The target is a ferredoxin from Catellatospora.

Target sequence: MLDDLIGYWDPAAAVASSAQLPFDNPGGTFHHLGAPETYLRGRWDERNRLNVPGPFYCGDTDTCWTGRIYAPRHVLYDDDGQEFVYRQPVDHAQLHAVLSAAVAEVCSGYAADGDDHWTPSSVREWWCDRRFVLDWINQASRNADEPDLLAGLTDYARHIATDLETYLRCYSFWLDNRRPPQPDDRLPAIR

Starting antibody Fv, with heavy (H:) and light (L:) chains each numbered sequentially: VH: QVQLLQGGAGLLKPSETLSLTCAVYGGDVSLGHWSWIRQPPGKGLEWIGEILNNGQTYYNPSLESRISISVDTSKNQVFLRVRFVTAADTAVYFCSGLLFSKGKPDAKNIWGQGTMVTVSS VL: DIVMTQSPLSLPVTPGEPASISCRSSQSLLLYDVYNFLVWYLQKPGQAPHLLIYLASNRASGVPGRFSGSGSGTDFTLKISRVEVEDVGVYYCMQGLQIPATFGQGTKLEIK

This is the structural model for those sequences.
């Protein structure tokens, strides 16, 4: 199982060439995503603590709950209704969903520069502190009465319990080496 | 109960500027993506362009040099301008939107009733 | 520009019977082997178009379950399992993959 998850797909190159990709068309809007710098304007010092480590995160966003319309497997809302990334995109289709959510968010509070900020050490610290996130998920799940939000919260907890540790080890390897890990590579420990 | 109510002049002479409005009622124009689409008499639909909730615009390349789409948040309105009109611009013009709702994971597609624009010779 | 071709252009039906409308694009509308940027609209007599189906197969909010979309790549189909009188009008497919967005010619669905 862990060997099946070894690898890393770098979305940063795909972001750089994304401007001409279509925006998801849920109701008659027909446009390109546009230049990433026009809508990926989130700031690291404003990042939501509930973001998982990785290239994408949300800073200060609006509270219009638009992110899950476009990226329901990647975005959730905190207690204040601000958005955060709970699952990093690992292929072109998932990246397109996350970028569509970013375009739709009025404050342009998404960012794609997590690679400039995360280190293997800070990834380890986040993973060691993951109980904070799990406790928040449990509390939020008790208060949630909307089925879609509850499904997302459940998915976040499952992600932490199943495949997130391996993702973060591969991400840490990639941060150090700037190449995808192979099955025979020694992945950084995160505990 | 969101409604789009269209306004603007319907009869123009060649070379004039077409100006159309789309007033948003029951919603916030800044929370939507807005499009303009036209339908020449007896013909199919032609996409003109759109404006996103973040202010980005996209235009049909065949019209791009002559058009602009904008939003006025103080009036809660979307605008279309088409400069240097000709008889080929005669059509029913529709505004359309995808409007997001605060606090709900929901988006609604809505259309105006259309404005007939005739360009005489 | 991507050319969208609908068939048939006129479709008389008896209420209660099924109907099927075909749409073909000059280029594939499939992105990342996942997303088909194909939309279906209905324009009822005297009205603006309204959305039926987006991304080839997703029903828009409030659209009755008798409407379904299918297809991938270049060939798409809208089906109505049991036509009702209120379903009359002109059906348009549209591609949203490339600017400019482009529409098919329309299929006029009529009773009888």
């Amino acid at each position: 199982m862990l060997d099946d998850l070894i690898g890393y797909w770098d979305p940063a190159a795909a972001v750089a060439s994304s401007a001409q990709l279509p925006f998801d068309n849920p109701g008659g809007t027909f446009h390109h995503l546009g230049a990433p710098e026009t809508y990926l304007r989130g700031r690291w010092d404003e990042r939501n603590r509930l973001n998982v480590p990785g290239p994408f995160y949300c800073g200060d966003t609006d509270t219009c709950w638009t992110g899950r319309i476009y990226a329901p497997r990647h975005v959730l809302y905190d207690d204040d209704g601000q958005e955060f990334v709970y699952r990093q995109p690992v292929d072109h289709a998932q990246l397109h969903a996350v970028l569509s959510a970013a375009v739709a968010e009025v404050c342009s509070g998404y960012a794609a520069d997590g690679d400039d900020h995360w280190t293997p050490s800070s990834v380890r610290e986040w993973w060691c502190d993951r109980r904070f996130v799990l406790d928040w998920i449990n509390q939020a799940s008790r208060n949630a009465d909307e089925p879609d939000l509850l499904a997302g919260l459940t998915d976040y907890a499952r992600h932490i319990a199943t495949d997130l540790e391996t993702y973060l080890r591969c991400y840490s390897f990639w941060l150090d080496n700037r190449r995808p890990p192979q099955p025979d590579d020694r992945l950084p420990a995160i505990r | 109960q969101v409604q789009l109510l269209q306004g603007g002049a319907g009869l123009l002479k060649p070379s004039e500027t077409l100006s159309l409005t789309c007033a948003v009622y029951g919603g916030d124009v800044s929370l939507g993506h807005w499009s303009w689409i036209r339908q020449p008499p007896g013909k199919g639909l032609e996409w003109i362009g759109e404006i996103l909730n973040n202010g980005q615009t996209y235009y049909n390349p065949s019209l791009e040099s002559r058009i602009s789409i904008s939003v006025d948040t103080s009036k809660n309105q979307v605008f279309l301008r088409v400069r240097f009109v000709t008889a080929a611009d005669t059509a029913v013009y529709f505004c359309s939107g995808l409007l997001f709702s605060k606090g709900k994971p929901d988006a609604k597609n809505i259309w105006g009733q259309g404005t007939m624009v005739t360009v005489s010779s | 520009d991507i050319v969208m071709t609908q068939s048939p252009l006129s479709l008389p039906v008896t209420p209660g019977e099924p109907a099927s409308i075909s749409c073909r694009s000059s280029q594939s509308l499939l992105l990342y082997d996942v997303y088909n940027f194909l939309v279906w609209y209905l324009q009822k007599p005297g009205q603006a178009p309204h959305l039926l189906i987006y991304l080839a197969s997703n029903r828009a909010s409030g659209v009755p379950g008798r409407f379904s979309g299918s297809g991938s790549g270049t060939d798409f189909t809208l089906k109505i399992s049991r036509v009702e009188v209120e379903d009359v009008g002109v059906y348009y497919c549209m591609q949203g993959l490339q600017i400019p967005a482009t529409f098919g010619q329309g299929t006029k669905l009529e009773i009888k």

Nothing was measured in a lab; every structure and effect on binding is a model's prediction.

The first trial combined H:H33F, H:N53H and H:Y58N, and its predicted interface was likely better than the starting one. In CDR-H1, H:His33 had rested against the target's Phe23, and phenylalanine added His31 and Ala104 (unprefixed residues are the target's). In CDR-H2, H:His53 kept asparagine's contacts and added a hydrogen bond to the Val103 backbone. Those gains plausibly outweighed the loss of H:Tyr58's packing on His32 and its bond to the Gly34 backbone. All three swaps entered the baseline.

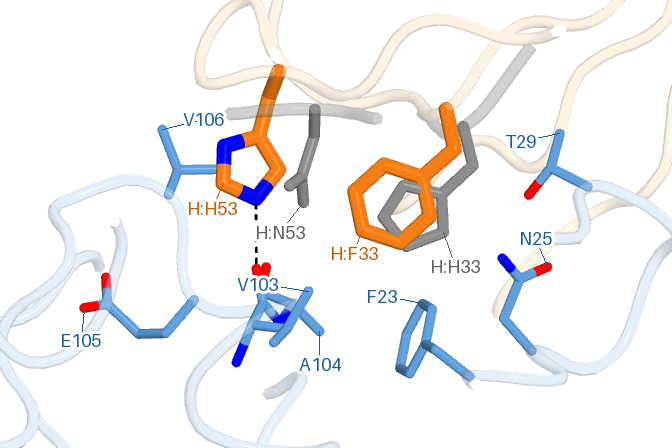
H:H33F and H:N53H near Phe23, Val103, Ala104 and Val106, with old side chains gray, new ones orange and target residues blue. These views use one predicted model apiece and draw its polar contacts as dashes; the text follows the consensus of the predictions, so the two can differ.

Next came H:L52F, L:L31A and L:G96P, probably a far worse binder. H:Phe52 extended leucine's contact with His31 to His32, Leu33 and Val103, and L:Pro96 gained a backbone bond to His32. In CDR-L1, however, alanine lost L:Leu31's hold on Pro22. That nonpolar contact may have mattered more than the additions, and the baseline stood.

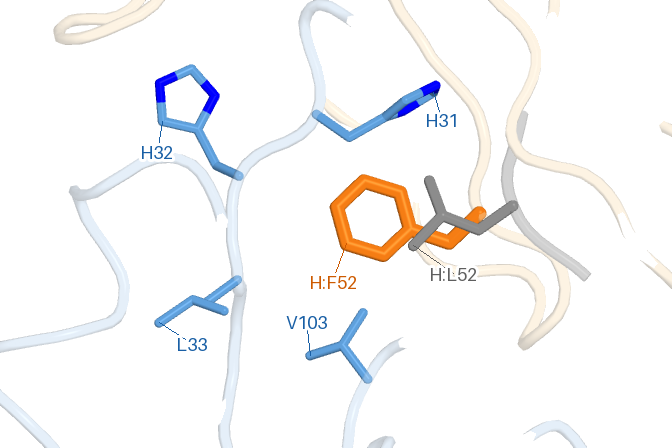
H:L52F beside His31, His32, Leu33 and Val103.

With H:S96D, L:L31G and L:I99T, predicted affinity fell sharply. The variant could not be placed reliably, so its contacts were unknown. The swaps trimmed leucine and isoleucine side chains that had covered Pro22 and His32, and put a charge where H:Ser96 had grazed Thr29. Any of these could have hurt.

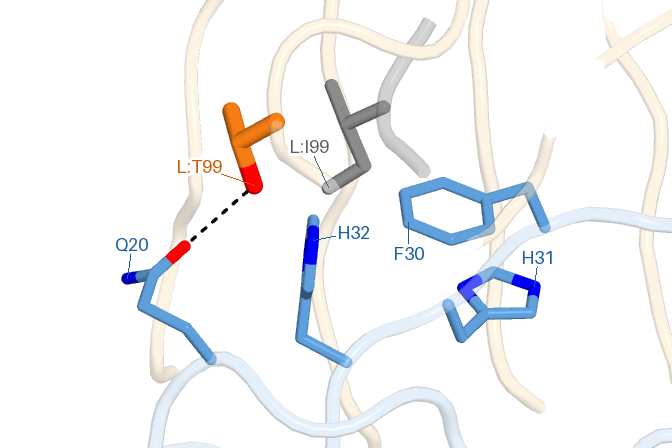
L:I99T with Phe30, His31 and His32.

The modelled interface for H:S30P, H:F100M and H:S101D was likely worse than the baseline's. In CDR-H3, H:Phe100 had spanned Thr66, Ile69, Tyr70 and Ala104, whereas methionine reached only the first two. A broad ring seems to fill this largely nonpolar patch better than a flexible chain. H:Pro30 skimmed Val106 as serine had, and H:Asp101 lost a faint contact with Cys64.

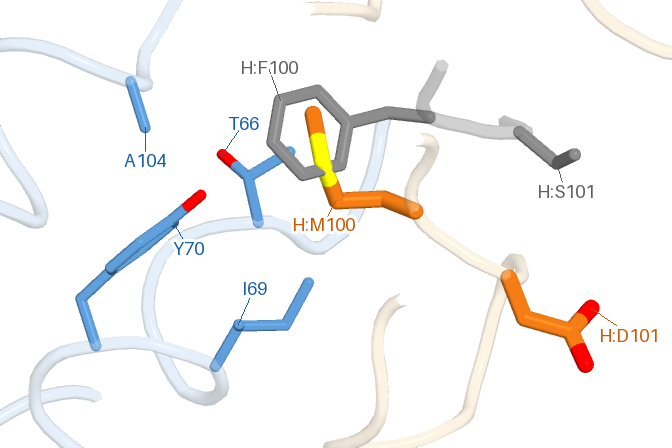
H:F100M and H:S101D near Thr66, Ile69, Tyr70 and Ala104.

The trial of H:S35G, H:L98F and L:Y32N gave what was probably a much weaker binder. L:Tyr32 had bridged Leu21 and the helix carrying His92, Ala93 and His96, but the shorter asparagine kept only His92 and Ala93. H:Phe98 traded leucine's Pro26 contact for Phe23 and His31, while H:Gly35 made only glancing contacts. Elsewhere, H:Leu31 left Cys64 and H:Phe33 left Ala104, suggesting a shifted fit that a few new contacts did not repay.

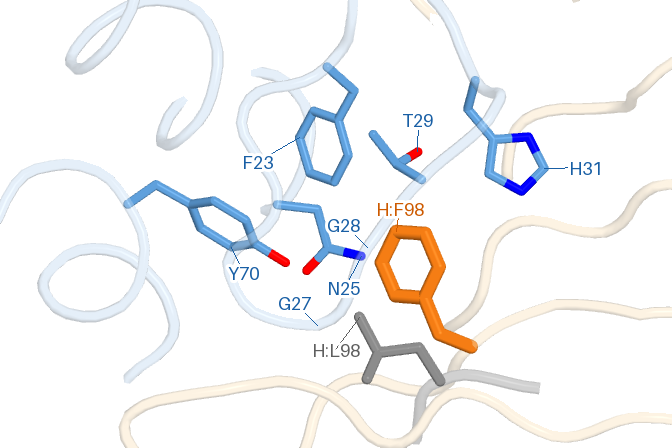
H:L98F among Phe23, Asn25 and His31.

Computed affinity worsened with H:L52D, L:V34F and L:L55T. Aspartate gave up H:Leu52's packing on His31. L:Phe34, despite its size, lost valine's contact with Ala93, and neighboring L:Tyr35 lost its bond to that residue's backbone. Perhaps the ring was too bulky to sit against the helix. L:Thr55 shed only a slight contact with Asp24.

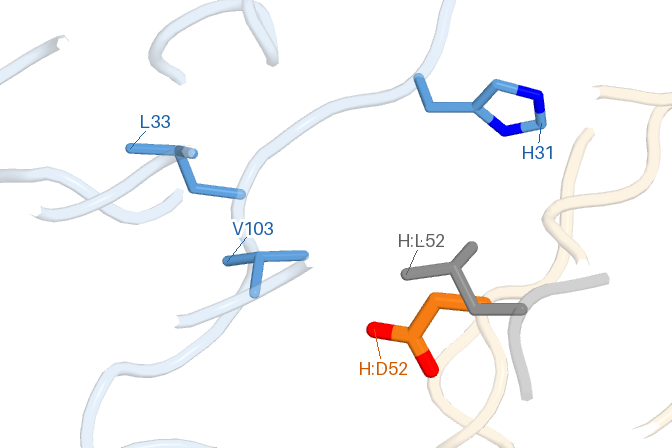
H:L52D near His31, Leu33 and Val103.

For H:F33E, H:L98I and H:N109D, the predicted interface was likely far worse than the baseline's. Glutamate kept Phe23 but lost the ring's reach to His31 and Ala104. H:Ile98 shifted from Asn25 and Pro26 to Gly27. H:Asn109 had hydrogen-bonded to the Gly27 backbone, and aspartate made no lasting contact. Asparagine can donate a hydrogen bond to a backbone carbonyl and charged aspartate cannot, which may explain that loss.

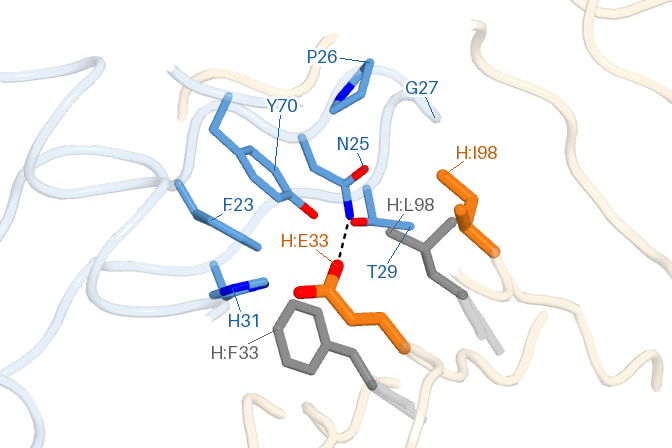
H:F33E and H:L98I with Phe23, Asn25, Pro26, Gly27 and His31.

Combining H:N109D, L:Y32N and L:F37M probably made a far poorer binder. No trustworthy bound position emerged. The swaps removed the amide that had bonded to Gly27, the ring that had joined Leu21 to the His92 helix, and a ring that had lain on Pro22. Weakening several anchors together may have been too much.

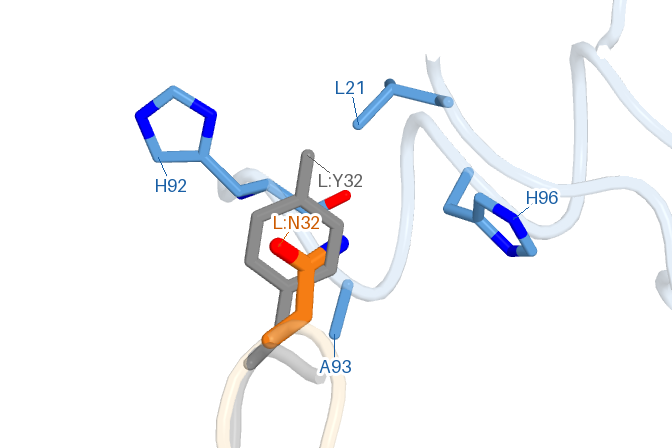
L:Y32N, laid onto the earlier design's pose, with Leu21, His92, Ala93 and His96.

Under H:F100L, L:F37M and L:I99T, predicted affinity dropped. H:Leu100 held only Ala104, losing Thr66, Ile69 and Tyr70. L:Met37 still met Pro22, and L:Thr99 kept His32 while adding a hydrogen bond to it and packing against Phe30. Although nearby L:Leu97 also let go of Pro22, the missing ring at H:100 looked the likeliest cause.

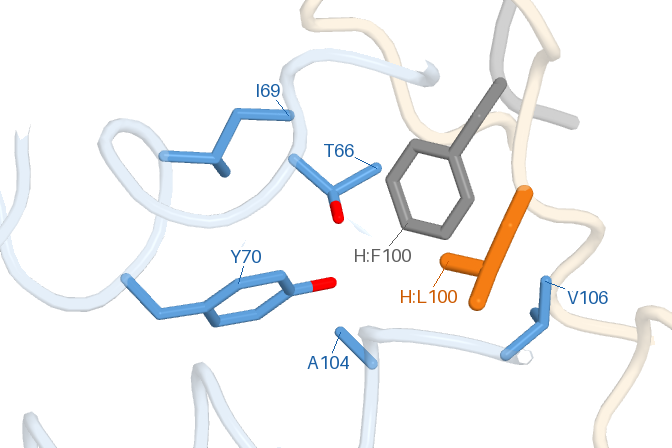
H:F100L with Thr66, Ile69, Tyr70 and Ala104.

The modelled interface with H:L31F, H:E50S and L:A101V was likely better than the baseline's. In CDR-H2, H:Glu50 had packed against Phe30 and His31 and bonded to both the side chain and backbone of His31. Serine kept the His31 packing and side-chain bond, and bonded to the Phe30 backbone instead. A small neutral hydroxyl may serve here without the cost of burying a charge. H:Phe31 and L:Val101 put larger nonpolar groups on existing partners, Cys64 and Val106 for the first and Phe30 for the second, and L:Met94 gained Gly28. No swap could be credited alone, and all three were carried forward.

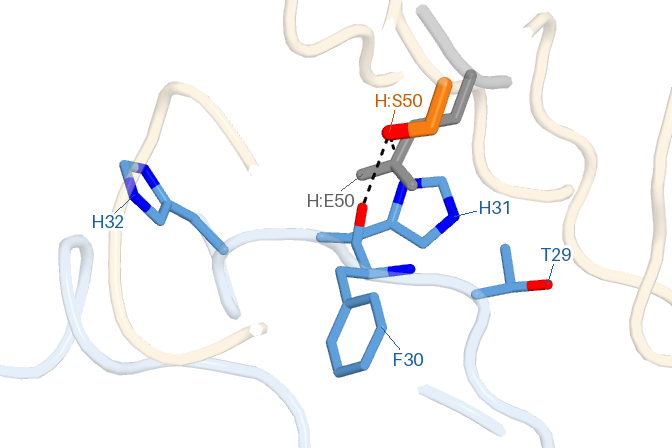
H:E50S beside Thr29, Phe30, His31 and His32.

The set H:F100D, H:A107N and L:L31Q was probably a far worse binder than this new baseline. H:Asp100 lost Tyr70 and Ala104 and put a charge against Ile69. L:Gln31 lost Pro22, and L:Val34 and L:Tyr35 lost contacts with Ala93 and His96. H:Asn107 picked up Pro26 and Ile69, apparently too little to offset making two nonpolar anchors polar.

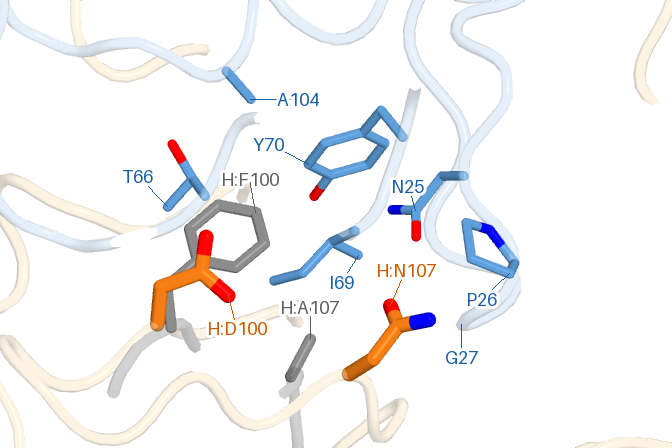
H:F100D and H:A107N near Pro26, Thr66, Ile69, Tyr70 and Ala104.

Predicted affinity fell steeply with H:F31P, H:L52I and L:L31G. Proline surrendered the ring's contacts with Cys64 and Val106, and glycine left nothing to cover Pro22. H:Ile52 still met His31, so the two shortened side chains were the more obvious suspects. H:Phe100 also slipped from Ala104, and H:Lys102 from Cys64.

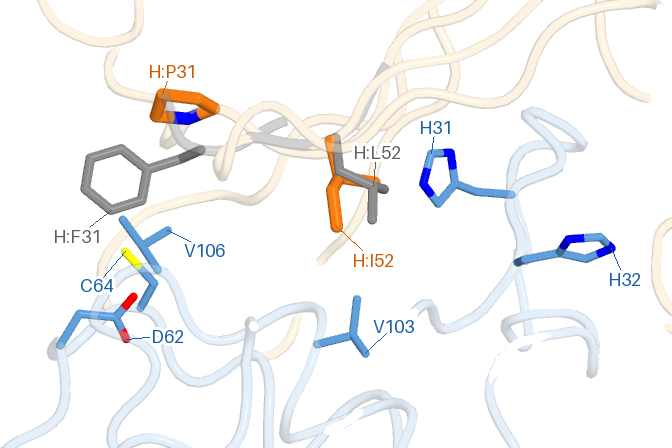
H:L52I and H:F31P with His31, Cys64 and Val106.

For H:S50Y, H:L52M and H:S101Y, the computed interface was likely worse than the baseline's. Tyrosine at H:50 packed along Phe30, His31 and His32, replacing serine's hydrogen bonds with bonds to His32. H:Met52 moved from His31 to His32, and H:Tyr101 only brushed Cys64, as serine had. The light chain meanwhile lost contacts with Leu21, Gly28 and Ala93, so the added bulk may have nudged the antibody out of place.

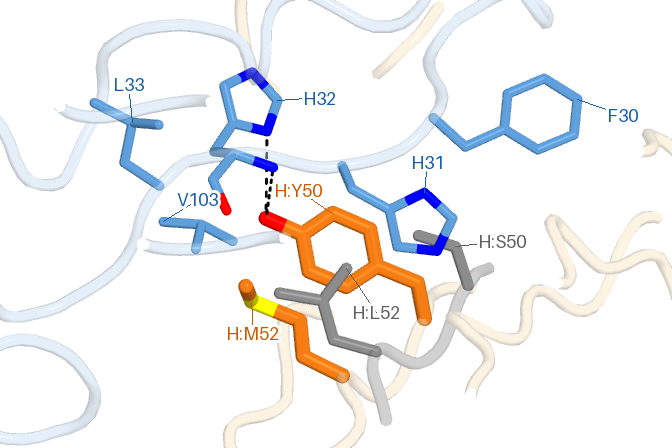
H:S50Y and H:L52M along Phe30, His31, His32 and Leu33.

Together, H:L98V, H:G103A and H:K104R were probably a neutral change for binding. Valine kept leucine's contact with Gly27 but lost Pro26, and the other two positions stayed at the fringe near Trp65. These CDR-H3 sites seemed to tolerate modest changes, and the baseline was kept.

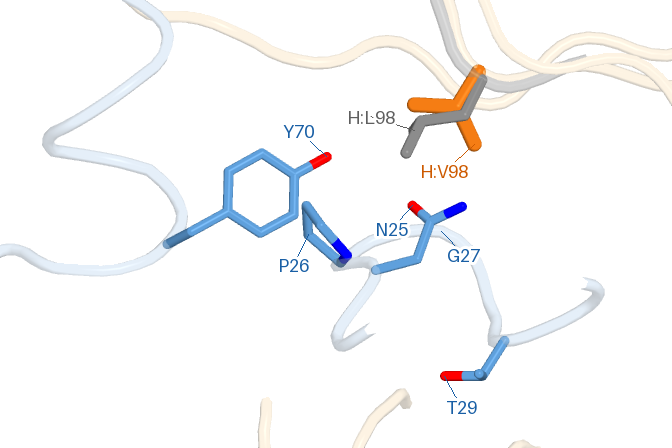
H:L98V near Asn25, Pro26 and Gly27.

The best design carried H:L31F, H:H33F, H:E50S, H:N53H, H:Y58N and L:A101V. It was predicted to bind far better than the start, with a confidently modelled interface.

Its sequence: VH: QVQLLQGGAGLLKPSETLSLTCAVYGGDVSFGFWSWIRQPPGKGLEWIGSILHNGQTNYNPSLESRISISVDTSKNQVFLRVRFVTAADTAVYFCSGLLFSKGKPDAKNIWGQGTMVTVSS VL: DIVMTQSPLSLPVTPGEPASISCRSSQSLLLYDVYNFLVWYLQKPGQAPHLLIYLASNRASGVPGRFSGSGSGTDFTLKISRVEVEDVGVYYCMQGLQIPVTFGQGTKLEIK

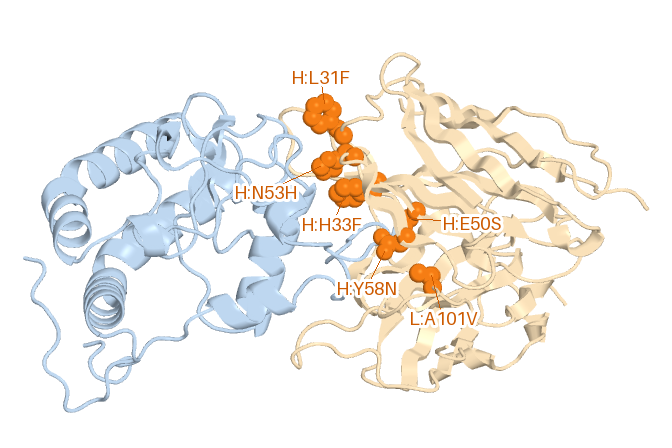
The whole final complex, with the target pale blue, the binder pale orange and side chains that differ from the start as orange spheres.

The predictions favored a binder that follows the target's loop from Leu21 to His32 and covers the nonpolar patches beside it, though no swap was tested alone. They favored aromatic rings at H:100 over Thr66, Ile69, Tyr70 and Ala104, at H:33 over Phe23 and His31, at H:31 over Cys64 and Val106, and at L:32 between Leu21 and the His92 helix. Leucine suited L:31 on Pro22 and H:52 on His31, and valine suited L:34 on Ala93 and L:101 on Phe30. For backbone hydrogen bonds, the preferred partners were neutral or usually so: H:Ser50 for Phe30, H:His53 for Val103, H:Asn109 for Gly27 and L:Tyr35 for Ala93. The predictions argued against shrinking the nonpolar anchors, placing acids at H:33, H:52, H:100 or H:109, and adding bulk at H:50 or L:34, since new contacts in one spot often came with losses elsewhere.